The target is a GAF domain-containing protein from an Eisenbacteria bacterium, or possibly one domain of it. Its site spans a short hydrophobic strand and the surrounding loops and helices, which carry many charged side chains.

Target sequence: MASVAAVLYDRMDDVSFCGFYRVTEPDELVIGPYQGPVGCLRIAFGRGVCGAAAKETRSVLVPDVHAFPGHIACDASSRSELVVPVISGDGTLLAVLDLDSRSPARFDEHDQTELEALLRQVFS

Starting binder, a nanobody: QVQLVESGGGLVQTGGSLRLSCAASGRTSSIYYMGWFRQAPGKEREFVSSIFLPNDITFYANSVKGRFTISRDNAKNTVYLQMNSLKAEDTAVYYCAALESPYFSPFRAEDYDYWGQGTQVTVSS

Folding the sequences together gives this model.
């Protein structure tokens, strides 16, 4: 996890946060290894972008957080977000990978597809 | 309930252009994305383009970037796909789709809630 976060953060332009939130308790994500500013430490399933991805066990893309008046952000400077679930070979949710950018619409289909493939290869 | 009606398909020569329209009706106030998917014979339905309705952010499949443009008419709940420089591999049934959740990714057909009946686009050499 730590090496993956560091490599992605170094290789991907215009990414302000790249980190893992681990499933260590039922229905709760806890901050794991990350790059960027300090964010949320604990996230309930179903709360925010990371919590939605965990609850539904699928990738979530938010092209502009300012277009969602009810959106709760851990980092007020974040404008767009991509969250990708980390699933083990037996189908267990281990974590979510969270990428934030200060630019709107930073993440696209290619980013999501490549990250899904990478995480499947590394963690299954 | 949301109904989607596509129009504008047809037969066109390689290098030509077509413009597809998708009119949405019903309970449209909860829609976050409208988009286009296509399905060629013997293949799975694939993402083409989508527009994020709150502020018109657009997404494109790599295979269509620079050739296709998605847009909308805010007053009419209508989304357009302008298709230029058409190639034989663009031949497919094109489907309009709508997605109600702000959190689902716009790139996966299985996440979309409403679908039109489809319109055939055929590109001949």
């Amino acid at each position: 996890m730590a090496s993956v976060a560091a490599v992605l953060y170094d290789r991907m332009d215009d990414v302000s946060f790249c980190g893992f939130y681990r499933v260590t308790e039922p229905d709760e994500l806890v901050i794991g290894p990350y790059q960027g500013p300090v964010g949320c430490l604990r996230i309930a399933f179903g709360r925010g972008v990371c919590g939605a991805a965990a609850k539904e066990t699928r990738s979530v893309l938010v092209p502009d957080v300012h277009a969602f008046p009810g959106h709760i952000a851990c980092d007020a400077s974040s404008r767009s977000e991509l969250v990708v679930p980390v699933i083990s070979g037996d189908g267990t949710l281990l974590a979510v990978l969270d990428l934030d950018s200060r630019s709107p619409a930073r993440f696209d289909e290619h980013d999501q597809t490549e990250l899904e493939a990478l995480l499947r290869q590394v963690f299954s | 309930q949301v109904q989607l009606v596509e129009s504008g398909g047809g037969l066109v020569q390689t290098g030509g252009s077509l413009r597809l329209s998708c009119a949405a009706s019903g309970r449209t106030s909860s829609i976050y994305y409208m988009g286009w998917f296509r399905q060629a014979p013997g293949k799975e339905r694939e993402f083409v383009s989508s527009i994020f309705l709150p502020n018109d952010i657009t997404f494109y499949a790599n295979s269509v970037k620079g050739r296709f443009t998605i847009s909308r008419d805010n007053a009419k709940n209508t989304v357009y796909l302008q298709m230029n420089s058409l190639k034989a591999e663009d031949t497919a049934v094109y489907y309009c789709a709508a997605l109600e959740s702000p959190y689902f990714s716009p790139f996966r057909a299985e996440d979309y809630d409403y679908w039109g009946q489809g319109t055939q686009v055929t590109v001949s050499s």

Numbering runs sequentially along each chain and follows no antibody scheme. All structures and outcomes here are computed predictions that no experiment has verified.

At the start, the binder's CDR2 loop gathers around target Pro63, while CDR3 lies across target Leu61 and reaches Arg58, Phe68 and Gln112. Each mutant carries substitutions in the binder and is compared with the reference, the best design so far, from which it is made.

## Mutant 1

Do Ile31Thr and Phe104Leu together hurt or help binding?

Result: They are predicted to help, and the mutant becomes the reference. Position 31 in CDR1 has no stable contact before or after. In CDR3, the smaller Leu104 stays against target Arg58 but gives up Glu56. Binder Tyr103 gains a backbone hydrogen bond with target Leu61, and framework Asn62 bonds to target His110. Less bulk may let CDR3 settle against the strand, though neither substitution is tested alone.

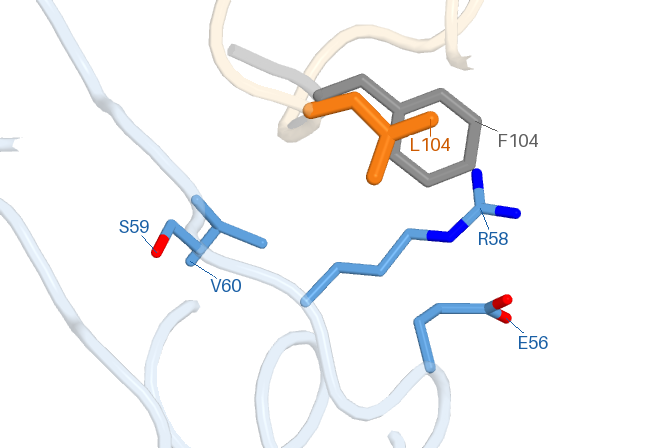
Phe104Leu near target Glu56 and Arg58, with the old side chain gray, the new one orange and target residues blue. Dashes in these pictures mark polar contacts in a single prediction; the text counts only contacts that most of the models share.

## Mutant 2

Does Phe52Trp improve or worsen binding?

Result: It worsens predicted binding, so the reference stands. Phe52 in CDR2 rests on target Pro63, Ala67 and Phe68. The tryptophan mutant cannot be placed reliably, leaving the cause unclear.

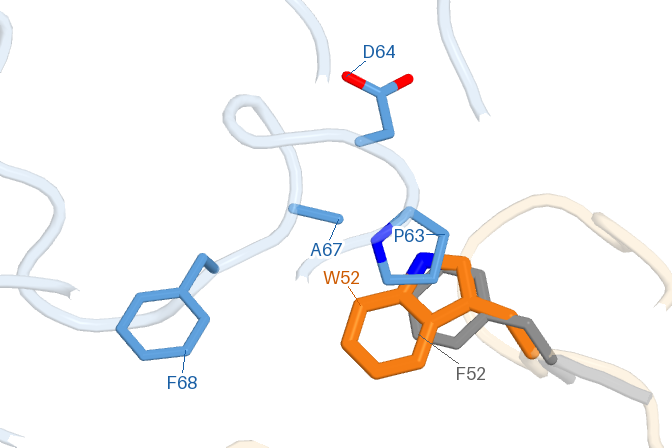
Phe52Trp beside target Pro63, Ala67 and Phe68.

## Mutant 3

How does predicted affinity change with Tyr103Leu and Ser105Gln?

Result: Predicted affinity falls sharply, and both are discarded. In CDR3, Tyr103 nestles among target Val49, Ala52, Val60 and Val62 and hydrogen-bonds to His71, while binder Ser105 bonds to target Gln112. The mutant has no dependable bound structure. Leucine may fill the hydrophobic patch poorly, or glutamine may be too long for serine's place.

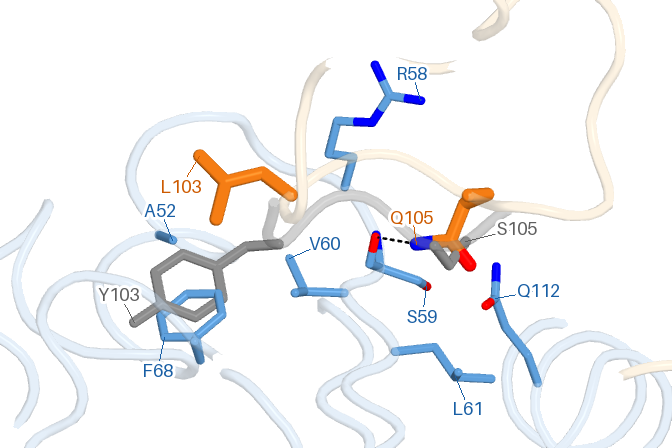
Tyr103Leu and Ser105Gln with target Ala52, Val60, Leu61 and Gln112.

## Mutant 4

Is it true that Phe59Tyr, Ser105Pro and Phe107His would leave binding unaffected?

Result: No, modelled binding drops steeply, and the reference stays. Binder Phe59 and Phe107 both cover target Leu61 and Asp108, and the new contacts are uncertain. More polar rings may suit that leucine less well, and proline lacks the hydroxyl that serine can offer target Gln112.

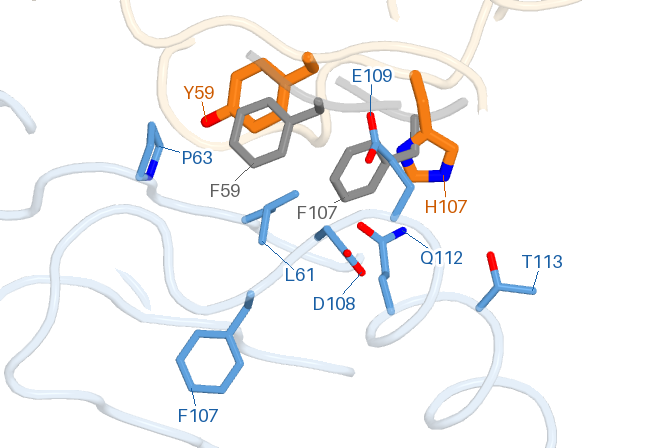
Phe107His and Phe59Tyr around target Leu61, Pro63 and Asp108.

## Mutant 5

Tyr33Asn: keep or toss?

Result: Toss; predicted binding is far worse. Tyr33 in CDR1 leans on target Pro63, a common pairing of aromatic ring and proline. The short, polar asparagine probably removes support that this reference needs, although its placement is unresolved.

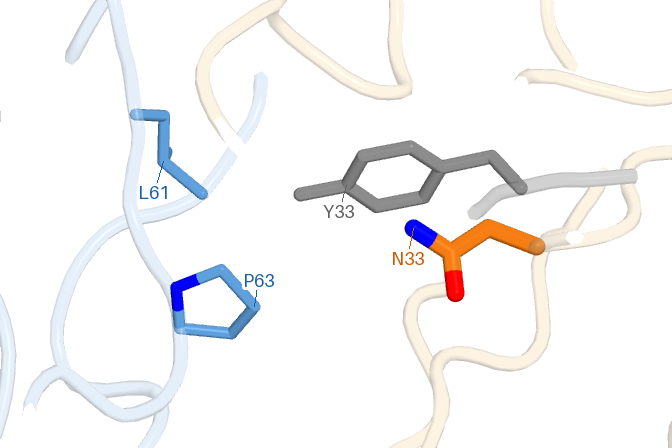
Tyr33Asn near target Leu61 and Pro63.

## Mutant 6

Does Tyr32Trp hurt or help binding?

Result: It helps predicted binding and is carried forward. Either ring at this CDR1 position meets target Phe68. The new contacts arise in CDR3, where Ser105 forms a backbone hydrogen bond with target Ser59, and Arg108 gains a salt bridge to target Glu109 and a hydrogen bond to target Thr113. The benefit may therefore come indirectly, from how the binder sits.

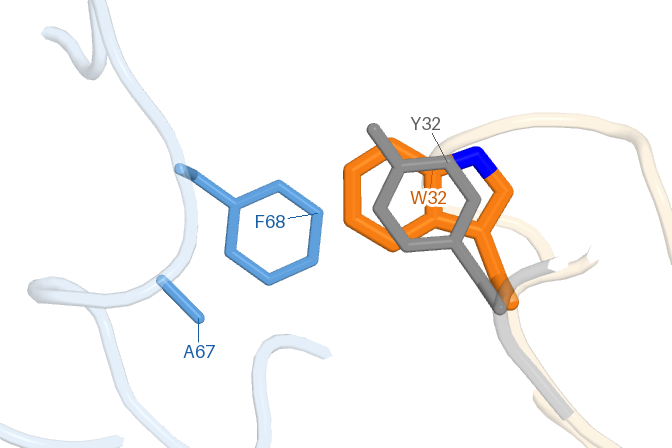
Tyr32Trp beside target Ala67 and Phe68.

## Mutant 7

Does Asp111Tyr improve or worsen binding?

Result: It improves computed binding and joins the reference. Asp111 in CDR3 forms a salt bridge with target Arg58. Tyrosine instead lies against target Arg58 and Ser59 and hydrogen-bonds to the Ser59 backbone. Binder Leu104 now reaches target Glu56, while binder Arg108 loses its bridge to Glu109. Packing plus a backbone bond apparently outweighs the lost charge pairs.

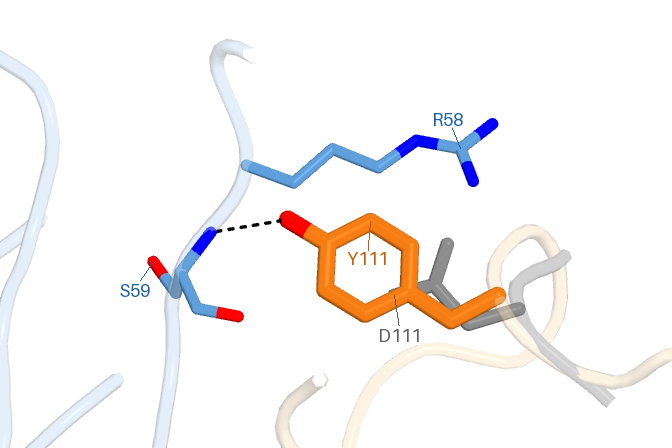
Asp111Tyr with target Arg58 and Ser59.

## Mutant 8

What happens to predicted affinity with Trp32Asn?

Result: Predicted affinity holds about steady, and Trp32 stays. Asparagine lets go of target Phe68, as does binder Tyr103. This suggests that a ring at position 32 is dispensable in the current reference, despite the earlier gain.

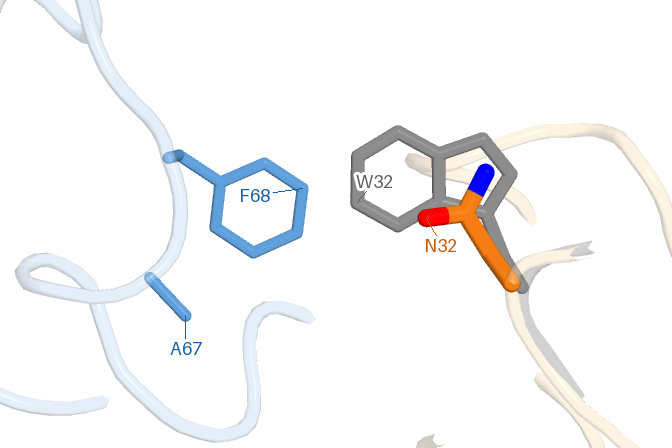
Trp32Asn near target Ala67 and Phe68.

## Mutant 9

Would Glu110Tyr and Tyr111Gln leave binding unaffected?

Result: No, binding is expected to drop, and neither is kept. Binder Tyr110 settles on target Arg58, which the glutamate only grazes. Gln111, however, hardly reaches target Arg58 or Ser59 and loses the backbone bond. A ring one position earlier seems a poor replacement, even with binder Arg108 again paired to target Glu109.

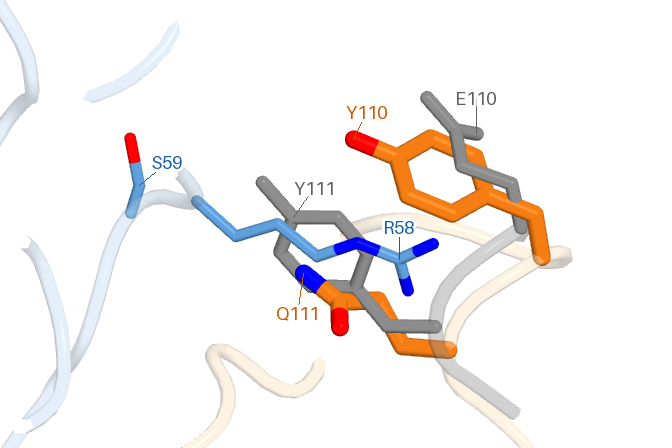
Tyr111Gln and Glu110Tyr beside target Arg58 and Ser59.

## Mutant 10

Phe107Tyr with Tyr111Ala: keep or toss?

Result: Toss; modelled binding worsens greatly, and no trustworthy arrangement emerges. Alanine cannot reproduce tyrosine's reach to target Arg58 and Ser59. The added hydroxyl at binder position 107 may also fit badly among target Leu61, Asp108, Glu109 and Gln112, but the two effects cannot be separated.

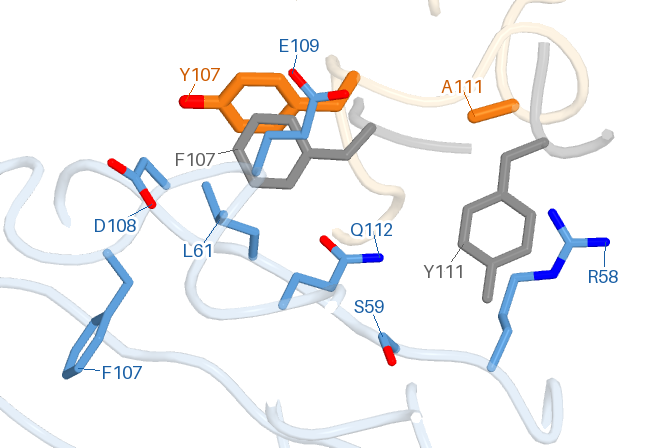
Phe107Tyr and Tyr111Ala with target Arg58, Ser59, Leu61 and Gln112.

## Mutant 11

Does Tyr111Phe hurt or help binding?

Result: It hurts predicted binding badly and is rejected. Only a hydroxyl is removed. The ring still touches target Arg58 but loses both its packing and its hydrogen bond with Ser59. Binder Ser105 also loses its backbone bond to Ser59, and binder Leu104 leaves target Glu56 and Arg58. The hydroxyl appears to pin this whole stretch of CDR3.

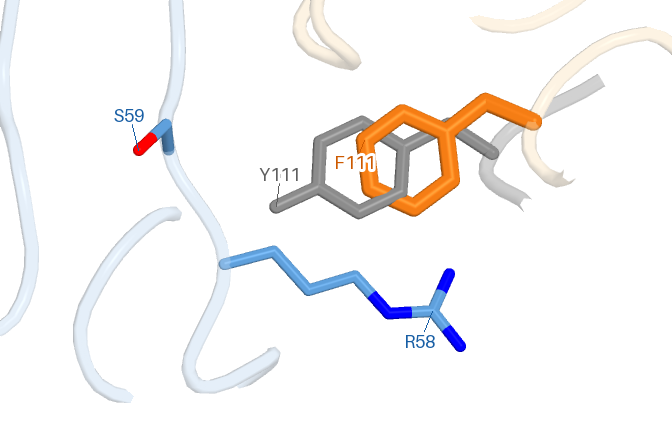
Tyr111Phe next to target Arg58 and Ser59.

## Mutant 12

Do Trp32Tyr and Phe52Tyr improve or worsen binding?

Result: Neither; the prediction is roughly neutral, and the reference is unchanged. Both positions lose target Phe68. Binder Tyr52 retains only target Pro63, while binder Asn55 picks up target Ala67. This edge of the interface seems forgiving.

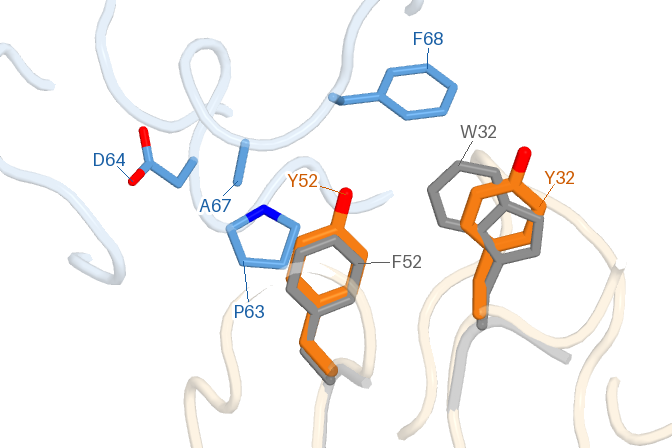
Phe52Tyr and Trp32Tyr around target Pro63, Ala67 and Phe68.

## Mutant 13

How does Ser105Glu change predicted affinity?

Result: Predicted affinity falls a long way, so serine stays. Binder Ser105 sits between target Ser59 and Gln112 and hydrogen-bonds to both. Glutamate finds no convincing position. It is probably too large, and its charge may be repelled by nearby target Glu116.

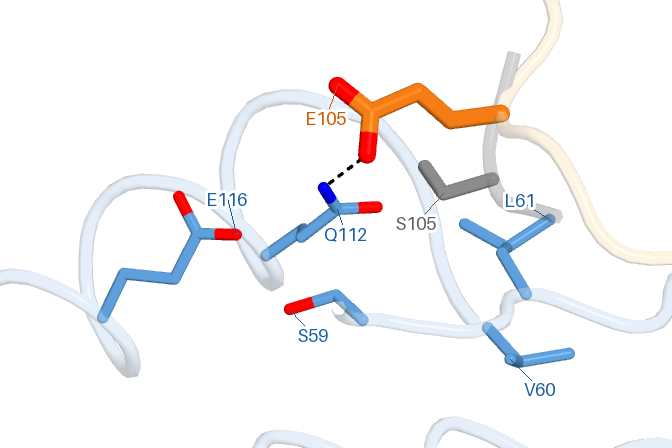
Ser105Glu among target Ser59, Gln112 and Glu116.

## Mutant 14

Is it true that Phe52Trp would leave the current reference's binding unaffected?

Result: Yes, predicted binding is essentially unaffected, and Phe52 is retained. Tryptophan keeps target Pro63 and Ala67 and trades Phe68 for Asp64. The same substitution does worse in mutant 2, so its effect seems to depend on the rest of the binder.

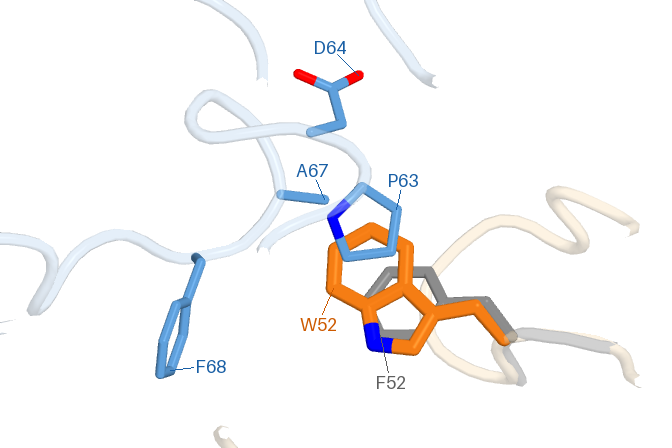
Phe52Trp with target Pro63, Asp64, Ala67 and Phe68.

## Mutant 15

Tyr33Asn, Asn55Leu and Tyr103Met: keep or toss?

Result: Keep; predicted binding improves, and all three enter the reference. In CDR2, Leu55 exchanges a hydrogen bond to target Asp64 for packing against Asp64 and Ala67. Binder Met103, flexible and nonpolar, preserves the backbone bond to target Leu61 and contact with Val49, Val60 and Phe68, giving up Ala52 and Val62 but reaching Ile72. Binder Asn33 loses target Pro63. Since Tyr33Asn is very costly alone in mutant 5, its companions or the intervening substitutions may compensate, but none can be credited singly.

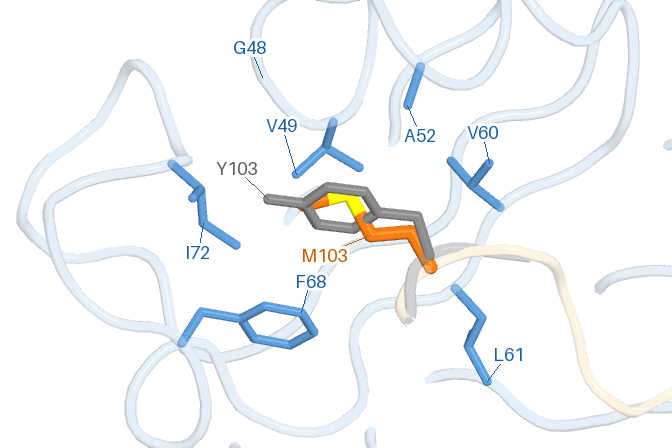
Tyr103Met among target Val49, Val60, Phe68 and Ile72.

## Mutant 16

Do Met103Arg, Phe107Leu and Tyr111Ile hurt or help binding?

Result: They severely hurt modelled binding and are dropped. With the new contacts uncertain, chemistry suggests three possible causes. Arginine brings charge to the nonpolar patch around target Val49, leucine offers target Leu61 less surface, and isoleucine has no hydroxyl for target Ser59.

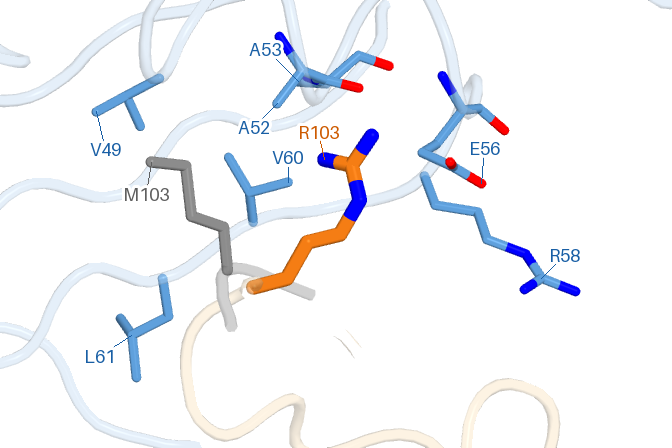
Met103Arg, overlaid on the reference's pose, near target Val49, Ala52 and Val60.

## Mutant 17

Do Phe59Trp, Glu110Asp and Tyr111Pro improve or worsen binding?

Result: They greatly worsen predicted binding, and the reference holds. The model settles on no clear complex. Proline removes the tyrosine that bonds to target Ser59 and may distort CDR3, while tryptophan may crowd target Leu61 and Pro63. Binder Glu110 has little contact to lose.

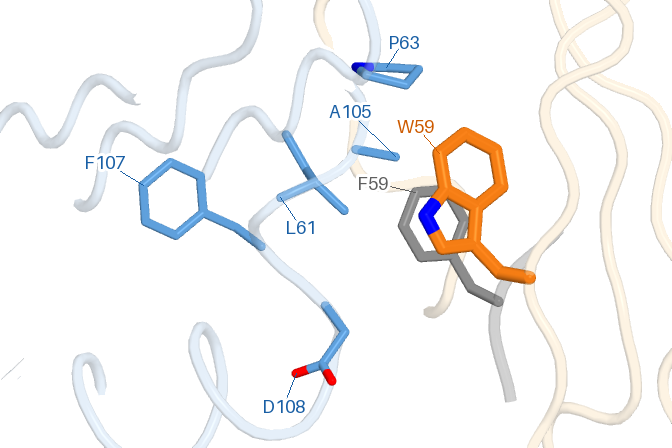
Phe59Trp beside target Leu61, Pro63, Ala105 and Asp108.

## Mutant 18

What happens to predicted affinity with Met103Tyr, Ser105Thr and Tyr111Asn?

Result: Predicted affinity falls, and none is adopted. Binder Tyr103 regains target Ala52 and Val62, and Thr105 keeps serine's hydrogen bonds while adding packing against target Val60, Leu61 and Gln112. Binder Asn111 bonds to target Arg58 but loses Ser59. That loss plausibly outweighs the added contacts, in line with mutant 11.

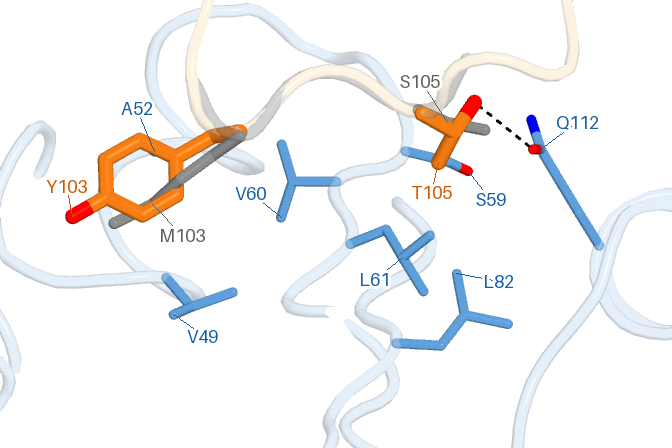
Met103Tyr and Ser105Thr with target Val49, Ala52, Val60 and Gln112.

## What this target wants

The best design is mutant 15, predicted to bind far better than the start. It carries Ile31Thr, Tyr32Trp, Tyr33Asn, Asn55Leu, Tyr103Met, Phe104Leu and Asp111Tyr.

Final sequence: QVQLVESGGGLVQTGGSLRLSCAASGRTSSTWNMGWFRQAPGKEREFVSSIFLPLDITFYANSVKGRFTISRDNAKNTVYLQMNSLKAEDTAVYYCAALESPMLSPFRAEYYDYWGQGTQVTVSS

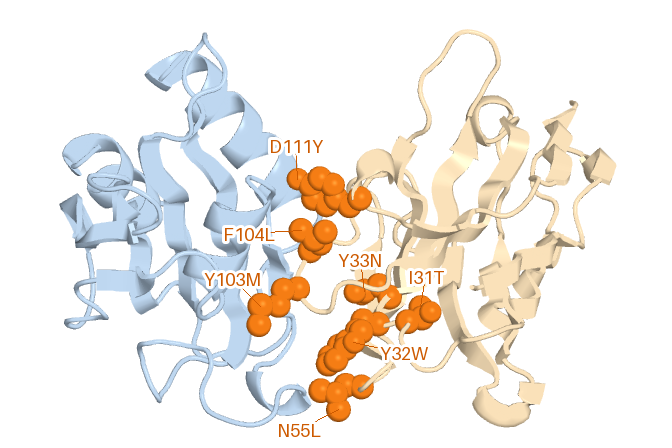
The final complex, with the target pale blue, the binder pale orange and side chains that differ from the start as orange spheres.

The predictions favor a CDR3 fastened to the target backbone at Ser59 and Leu61. The clearest preference is tyrosine at binder position 111, with its ring against target Arg58 and its hydroxyl available to Ser59. They also favor a small residue such as serine at binder position 105, and methionine or tyrosine at 103 to cover target Val49 and Val60. Binder Phe59 and Phe107 flank target Leu61 and seem worth preserving, although they are only ever changed alongside other positions.

Binder positions 32, 33 and 52, near target Pro63 and Phe68, tolerate change in some backgrounds. The predictions argue against losing the Tyr111 hydroxyl, putting a long or acidic side chain at 105 and, less certainly, bringing charge to 103.